# Substitutions at the interface of a minibinder with TusB

The target is the sulfurtransferase complex subunit TusB from Candidatus Lokiarchaeota archaeon.

Target sequence: MNEKNTIVYLYGFSTRRDDLLESLIKILNEQIQQKVNTSIILIQDGVIGTSQKSKIPLALEKLIKLPITIYAIIPDMQARGIDSIDLRNNIKAIDYEDLVDILVASPKIVSWV

Starting binder sequence: SIKEKVERLIKVLDSASVDEKDHEELRIRAQELLSAVESGASAEEIREARSAFKAAVVSILRELLQSGDAKSISEFEDFLILSVKILPAVEQ

Backbone model:
Amino acid sequence: MNEKNTIVYLYGFSTRRDDLLESLIKILNEQIQQKVNTSIILIQDGVIGTSQKSKIPLALEKLIKLPITIYAIIPDMQARGIDSIDLRNNIKAIDYEDLVDILVASPKIVSWV
Amino acid sequence: SIKEKVERLIKVLDSASVDEKDHEELRIRAQELLSAVESGASAEEIREARSAFKAAVVSILRELLQSGDAKSISEFEDFLILSVKILPAVEQ
Repeated sequence: MNEKNTIVYLYGFSTRRDDLLESLIKILNEQIQQKVNTSIILIQDGVIGTSQKSKIPLALEKLIKLPITIYAIIPDMQARGIDSIDLRNNIKAIDYEDLVDILVASPKIVSWV
Repeated sequence: SIKEKVERLIKVLDSASVDEKDHEELRIRAQELLSAVESGASAEEIREARSAFKAAVVSILRELLQSGDAKSISEFEDFLILSVKILPAVEQ
């Protein structure tokens, strides 16, 4: 049986919108329980709060504790003054080429932008 | 089919607010990839065409994400989904 039961989320809304990100987290928790390989790519305002030097939004703190892979896009971090060296643990910095590679490898892509 | 996906991608691109140079580059690389697949080109030639197509996709993606315009963001999703579906279809 094909084990590529994988889904990638693109998240572009501000992480300071706790209600919206918490709604996604509920979906992610159900997918984790169903053993779906789940990852999320933070883009645009979704990179807010990913620096260790900033106060972490409540919902983002919950997100990084999930057993999922979390990426943040470097150009959007740079536009908001976030240095990759300061990224919180469990968040991986990626460029546009990495973004395309991740999306190509995933059989399902869901956009929250 | 890959031909239909390429045609849809070009239609999405025609309606998008992207630089003319990037638009033309993607069109060329998509047609080269399609031609290589349809003619039964070698695996190496298809890999090279796919790599060039991917580079053109990356350029458009960067442009659309940096624009911040609401219409460009909507076209970003359509473009992204179609591009991603073209890339793996070449490999199986």

Every structure and every effect on binding described here comes from computation, not from experiment.

## Contacts near target Tyr96 and Val113

The first mutant carries L65H, in binder helix 3, where the leucine rests against target Tyr96. The substitution is expected to enhance affinity, and this mutant becomes the incumbent. His65 keeps the Tyr96 contact, reaches target Pro75 and Asp76, and forms hydrogen bonds to Asp76 and Tyr96. Binder Phe76, Leu80 and Val84 also gain contacts, with target Tyr96, Leu99 and Val100 respectively, while binder Glu77 loses its packing against target Ser111. Histidine probably suits this site because its ring offers both a flat packing surface and nitrogens that can pair with nearby polar groups.

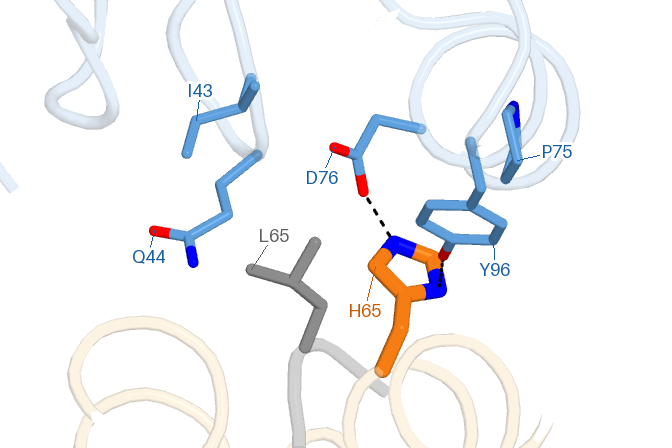
L65H with target Ile43, Gln44, Pro75, Asp76 and Tyr96, showing the old side chain in gray, the new one in orange and the target residues in blue. Dashes in these pictures mark polar contacts in a single prediction; the text follows the consensus of the predictions, so the two can differ.

E77K reverses a charge in binder helix 4, where the incumbent's glutamate hydrogen-bonds to target Ser111 and lies against Val113. Predicted affinity is essentially unchanged, so the incumbent stays. Lys77 retains the Val113 contact without the hydrogen bond, and binder Val84 loses touch with target Val100. The bond to Ser111 appears to be dispensable.

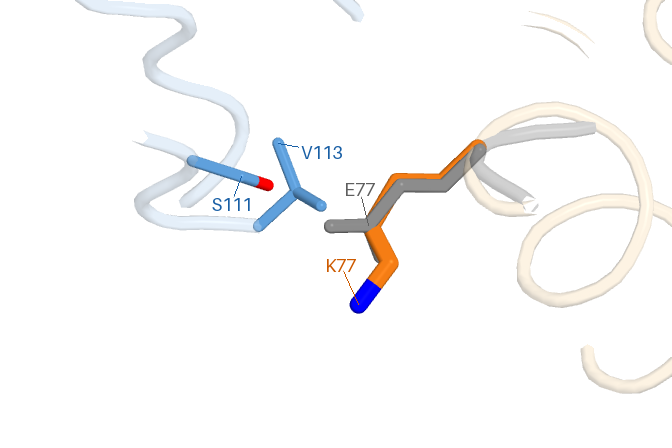
E77K with target Ser111 and Val113.

E77L replaces the same glutamate, with its Ser111 and Val113 contacts, by a nonpolar side chain. No appreciable change in affinity is expected, and the substitution is not kept. The binder shifts, leaving Leu77 only grazing target Ile43, Leu99 and Leu103. Binder His65 trades its hydrogen bond to Tyr96 for one to the target's Pro75 backbone, the backbone of binder Ala70 bonds to target Gln44, and binder Ser74 meets Val113. Binder Phe76 and Leu80 lose their contacts with Tyr96 and Leu99, so gains and losses may roughly cancel.

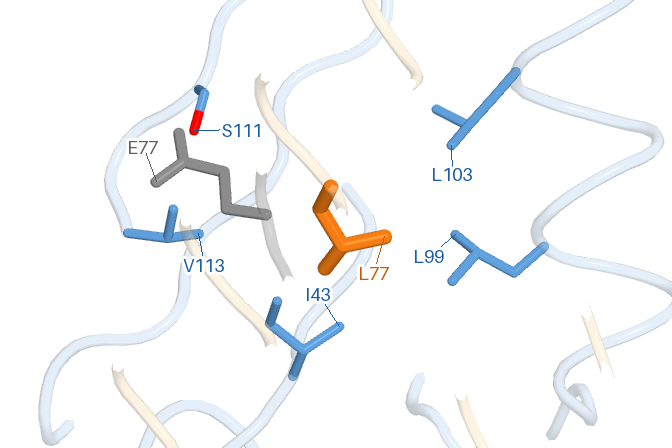
E77L with target Ile43, Leu99, Leu103, Ser111 and Val113.

## The hydrophobic face and its borders

V84Y puts an aromatic ring in binder helix 4, at a valine that nestles against target Val100, Leu103 and Val104. Predicted affinity decreases, and the valine is retained. The mutant adopts a different pose, in which Tyr84 hydrogen-bonds to the backbone of target Ala79 and lies against target Arg80. The tyrosine is probably too large for the valine's place, and its new contacts do not seem to make up for those it leaves.

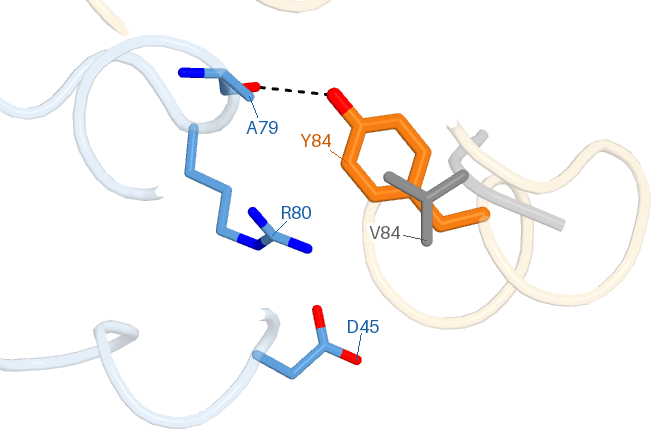
V84Y with target Asp45, Ala79 and Arg80, the old binder laid onto the new pose.

E77R exchanges the glutamate that touches target Ser111 and Val113 for a long, positively charged residue. Predicted affinity stays about level, and the incumbent is unchanged. Like lysine, arginine keeps the Val113 contact and gives up the Ser111 hydrogen bond. Either charge seems acceptable here, perhaps because the hydrocarbon stem of each side chain can supply the packing.

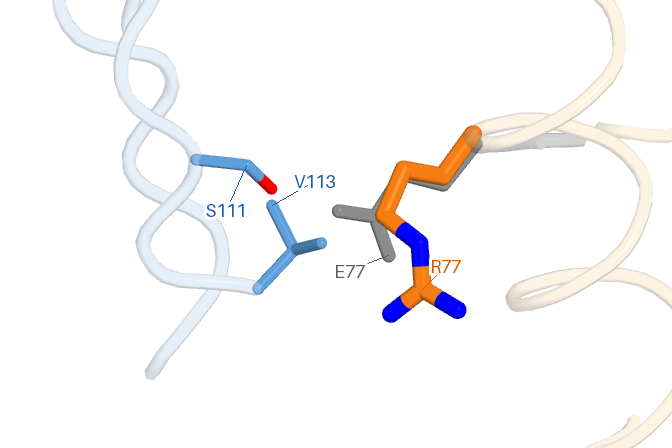
E77R with target Ser111 and Val113.

L61W enlarges a residue of binder helix 3 that only brushes target Tyr96 and Val100 in the incumbent. The substitution is expected to reduce affinity sharply and is discarded. The mutant cannot be placed reliably on the target, so no contacts can be assigned to Trp61. A plausible inference is that the space around the leucine is too small for an indole ring.

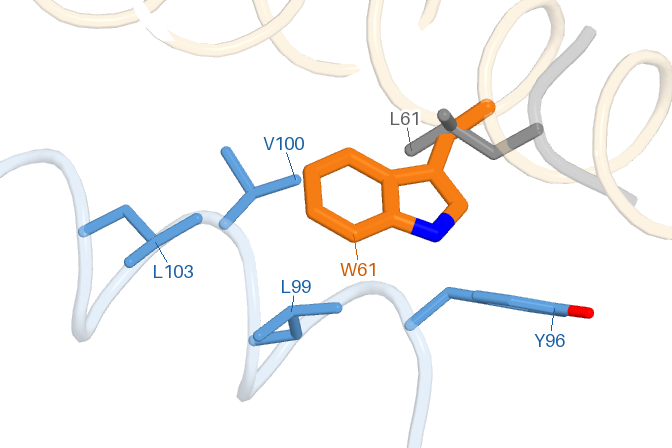
L61W with target Tyr96, Leu99, Val100 and Leu103.

I73E introduces a negative charge in binder helix 4, where the isoleucine makes marginal contact with target Gln44. The predicted effect on affinity is negligible, and isoleucine stays. Glu73 touches Gln44 just as lightly, although binder His65 loses its hydrogen bond to target Tyr96. This position does not appear to need a hydrophobic side chain.

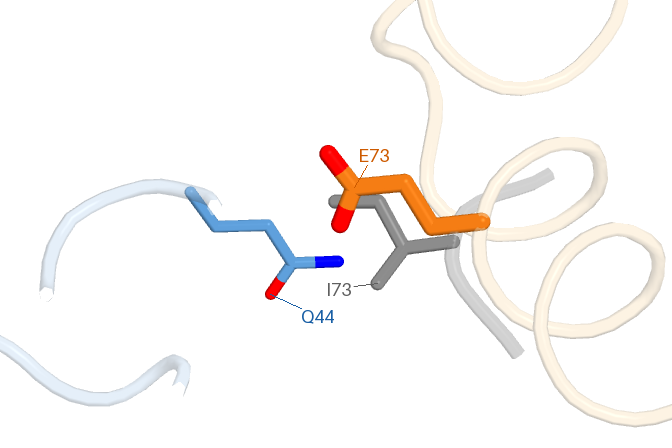
I73E with target Gln44.

L61F places a smaller aromatic than tryptophan at the leucine that skims target Tyr96 and Val100. Predicted affinity falls, and the mutant is set aside. Phe61 does fit against target Tyr96 and Leu99, and binder Val58 gains a contact with Val100. However, binder Phe76, Leu80 and Val84 lose their respective contacts with Tyr96, Leu99 and Val100. The ring may hold helix 4 away from the target, which would fit the larger penalty for tryptophan. A side chain can gain contacts of its own at the expense of the wider interface.

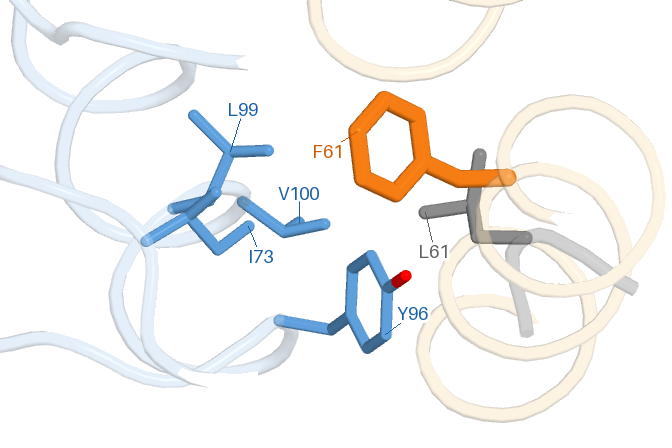
L61F with target Ile73, Tyr96, Leu99 and Val100.

## Along the target helix from Glu97 to Val104

K54E reverses the charge of a lysine in binder helix 3 that forms a salt bridge with target Asp101 and lies along Glu97 and Val100. A large loss of affinity is predicted, and the lysine is kept. No dependable binding pose emerges for the mutant. Glutamate would remove the salt bridge and bring a negative charge close to two acidic target residues, so repulsion is a likely cause.

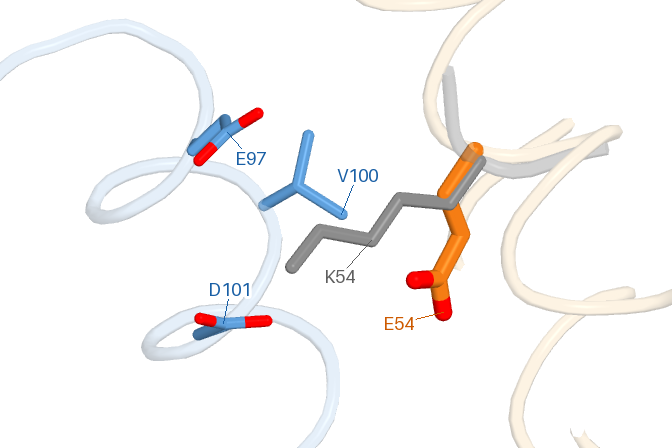
K54E with target Glu97, Val100 and Asp101, the mutant laid onto the earlier design's pose.

V84I adds a single methylene group to the binder valine seated against target Val100, Leu103 and Val104. This substitution is expected to reduce affinity and is not carried forward. Ile84 keeps Leu103 and Val104 and reaches target Ile109, but loses Val100. Binder His65, Phe76 and Leu80 also lose contacts, with target Pro75, Tyr96 and Leu99 respectively. Together with the tyrosine result, this suggests a closely fitted site where even modest extra bulk unsettles the neighboring packing.

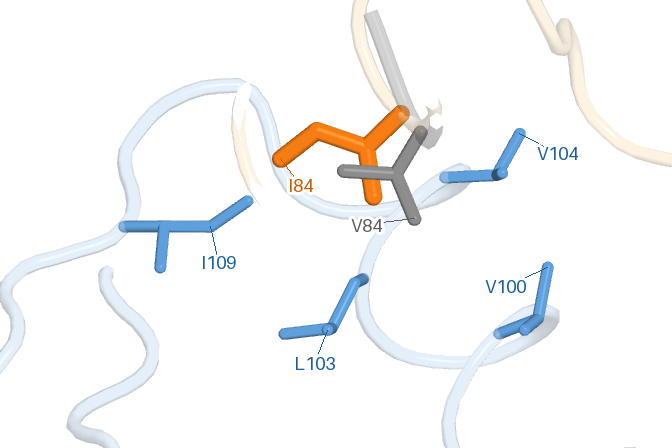
V84I with target Val100, Leu103, Val104 and Ile109.

L80R changes a leucine in binder helix 4 that sits against target Leu99 and Leu103. Predicted affinity drops steeply, so the incumbent stands. The modelled complex is too uncertain to give contacts for Arg80. In the incumbent's pose, the arginine would probably bury its charge among nonpolar target side chains, a costly replacement for leucine-to-leucine packing.

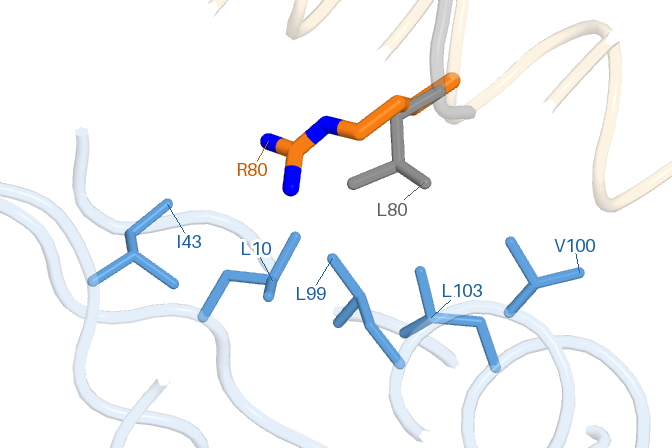
L80R with target Leu10, Ile43, Leu99, Val100 and Leu103.

## Around target Val104, Gln44 and Ser111

R50W replaces an arginine in binder helix 3 that only just reaches target Val104. Predicted affinity increases, and the mutant, R50W/L65H, becomes the incumbent. Trp50 makes no consistent contact with the target, and binder His65 loses its packing against target Asp76. The contacts therefore do not explain the gain, although an effect within the binder itself is possible.

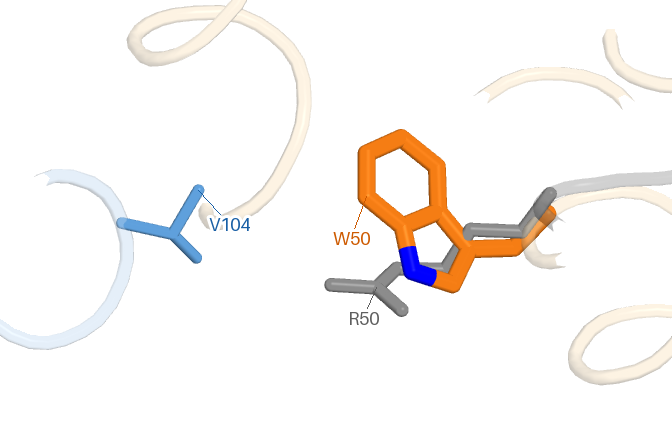
R50W with target Val104.

I73R brings a positive charge to the binder isoleucine that lightly touches target Gln44. The substitution is expected to reduce affinity greatly, and it is dropped. Arg73 lies more fully against Gln44 than isoleucine does, so the contacts offer no clear reason for the loss. Because glutamate is tolerated in the earlier incumbent, arginine's length or positive charge is a more likely problem than polarity as such.

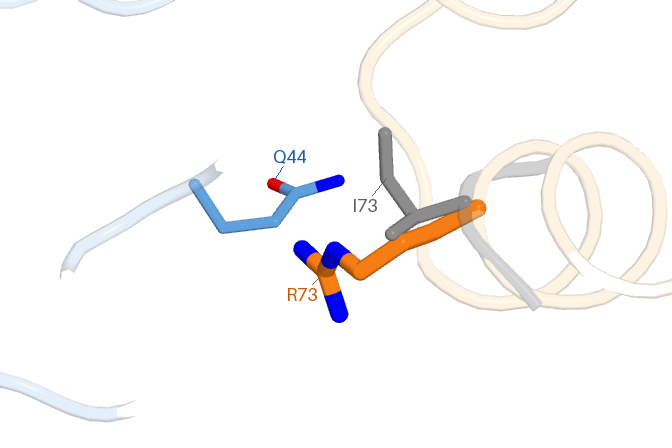
I73R with target Gln44.

I81L swaps one isomer for another in binder helix 4, where the isoleucine makes faint contact with target Leu10, Ile109 and Ser111. The change is expected to enhance affinity, making R50W/L65H/I81L the incumbent. Leu81 touches the same target strand residues just as faintly, so no new contact accounts for the result. Leucine generally favors a helix more than isoleucine does and may help to steady helix 4.

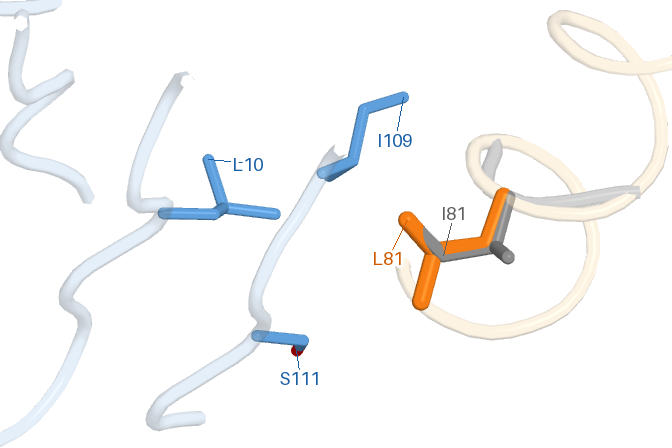
I81L with target Leu10, Ile109 and Ser111.

F76L removes the aromatic ring from a residue of binder helix 4 that leans on target Tyr96. Predicted affinity decreases markedly, and phenylalanine is retained. The mutant has no well-defined position on the target. Leucine is also hydrophobic, so the loss suggests that the size or flat shape of the ring matters, whether for meeting Tyr96 or for supporting the binder's own helices.

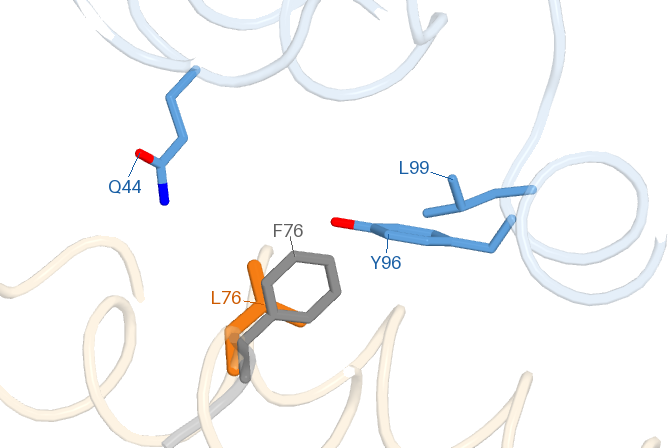
F76L with target Gln44, Tyr96 and Leu99.

E77I places a β-branched, nonpolar residue at the binder glutamate, which in the present incumbent rests against target Val113. Predicted affinity rises, and the substitution is adopted. Ile77 keeps the Val113 contact, and binder His65 gains a hydrogen bond to target Gln44. Hydrophobicity alone is an incomplete explanation, since leucine brings no predicted gain and moves off Val113. Isoleucine's shape may fit better, but the comparison is imperfect because leucine, lysine and arginine are all assessed without R50W/I81L.

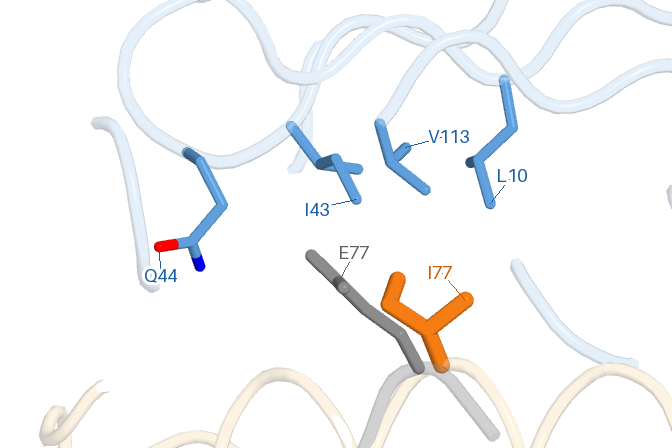
E77I with target Leu10, Ile43, Gln44 and Val113.

## The assembled interface

The best design overall is R50W/L65H/E77I/I81L. Its predicted affinity is far higher than that of the starting binder, and its interface is modelled with confidence.

Final binder sequence: SIKEKVERLIKVLDSASVDEKDHEELRIRAQELLSAVESGASAEEIREAWSAFKAAVVSILRELHQSGDAKSISEFIDFLLLSVKILPAVEQ

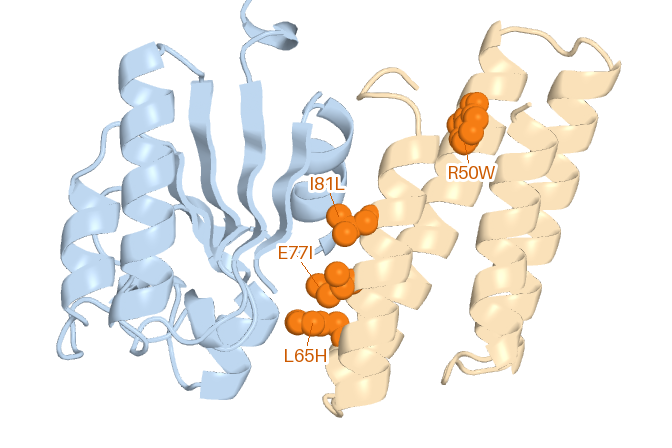
The whole final complex, with the target in pale blue, the binder in pale orange and the side chains that differ from the start as orange spheres.

## What the predictions favor

The predictions favor a closely fitted nonpolar surface against the target helix that runs from Tyr96 to Val104. Binder Leu80 covers target Leu99 and Leu103, and the small Val84 meets Val100, Leu103 and Val104. Binder Phe76 supplies an aromatic partner for Tyr96. Binder Val58, Arg62 and Leu87 add contacts with target Glu97, Tyr96 and Val104 respectively, although their side-chain preferences are untested.

Polar interactions flank this surface. Binder position 54 favors a positive residue opposite target Asp101, and position 65 favors histidine, which hydrogen-bonds to target Gln44, Asp76 and Tyr96 in the final design. Binder position 77 tolerates either charge but does best with isoleucine beside target Val113. Tryptophan at binder position 50 and leucine at 81 are also favored, for reasons their contacts do not reveal.

In the binder, the predictions argue against aromatic rings at position 61, side chains larger than valine at 84, an acidic residue at 54, arginine at 73 or 80, and replacing the ring of Phe76 with leucine.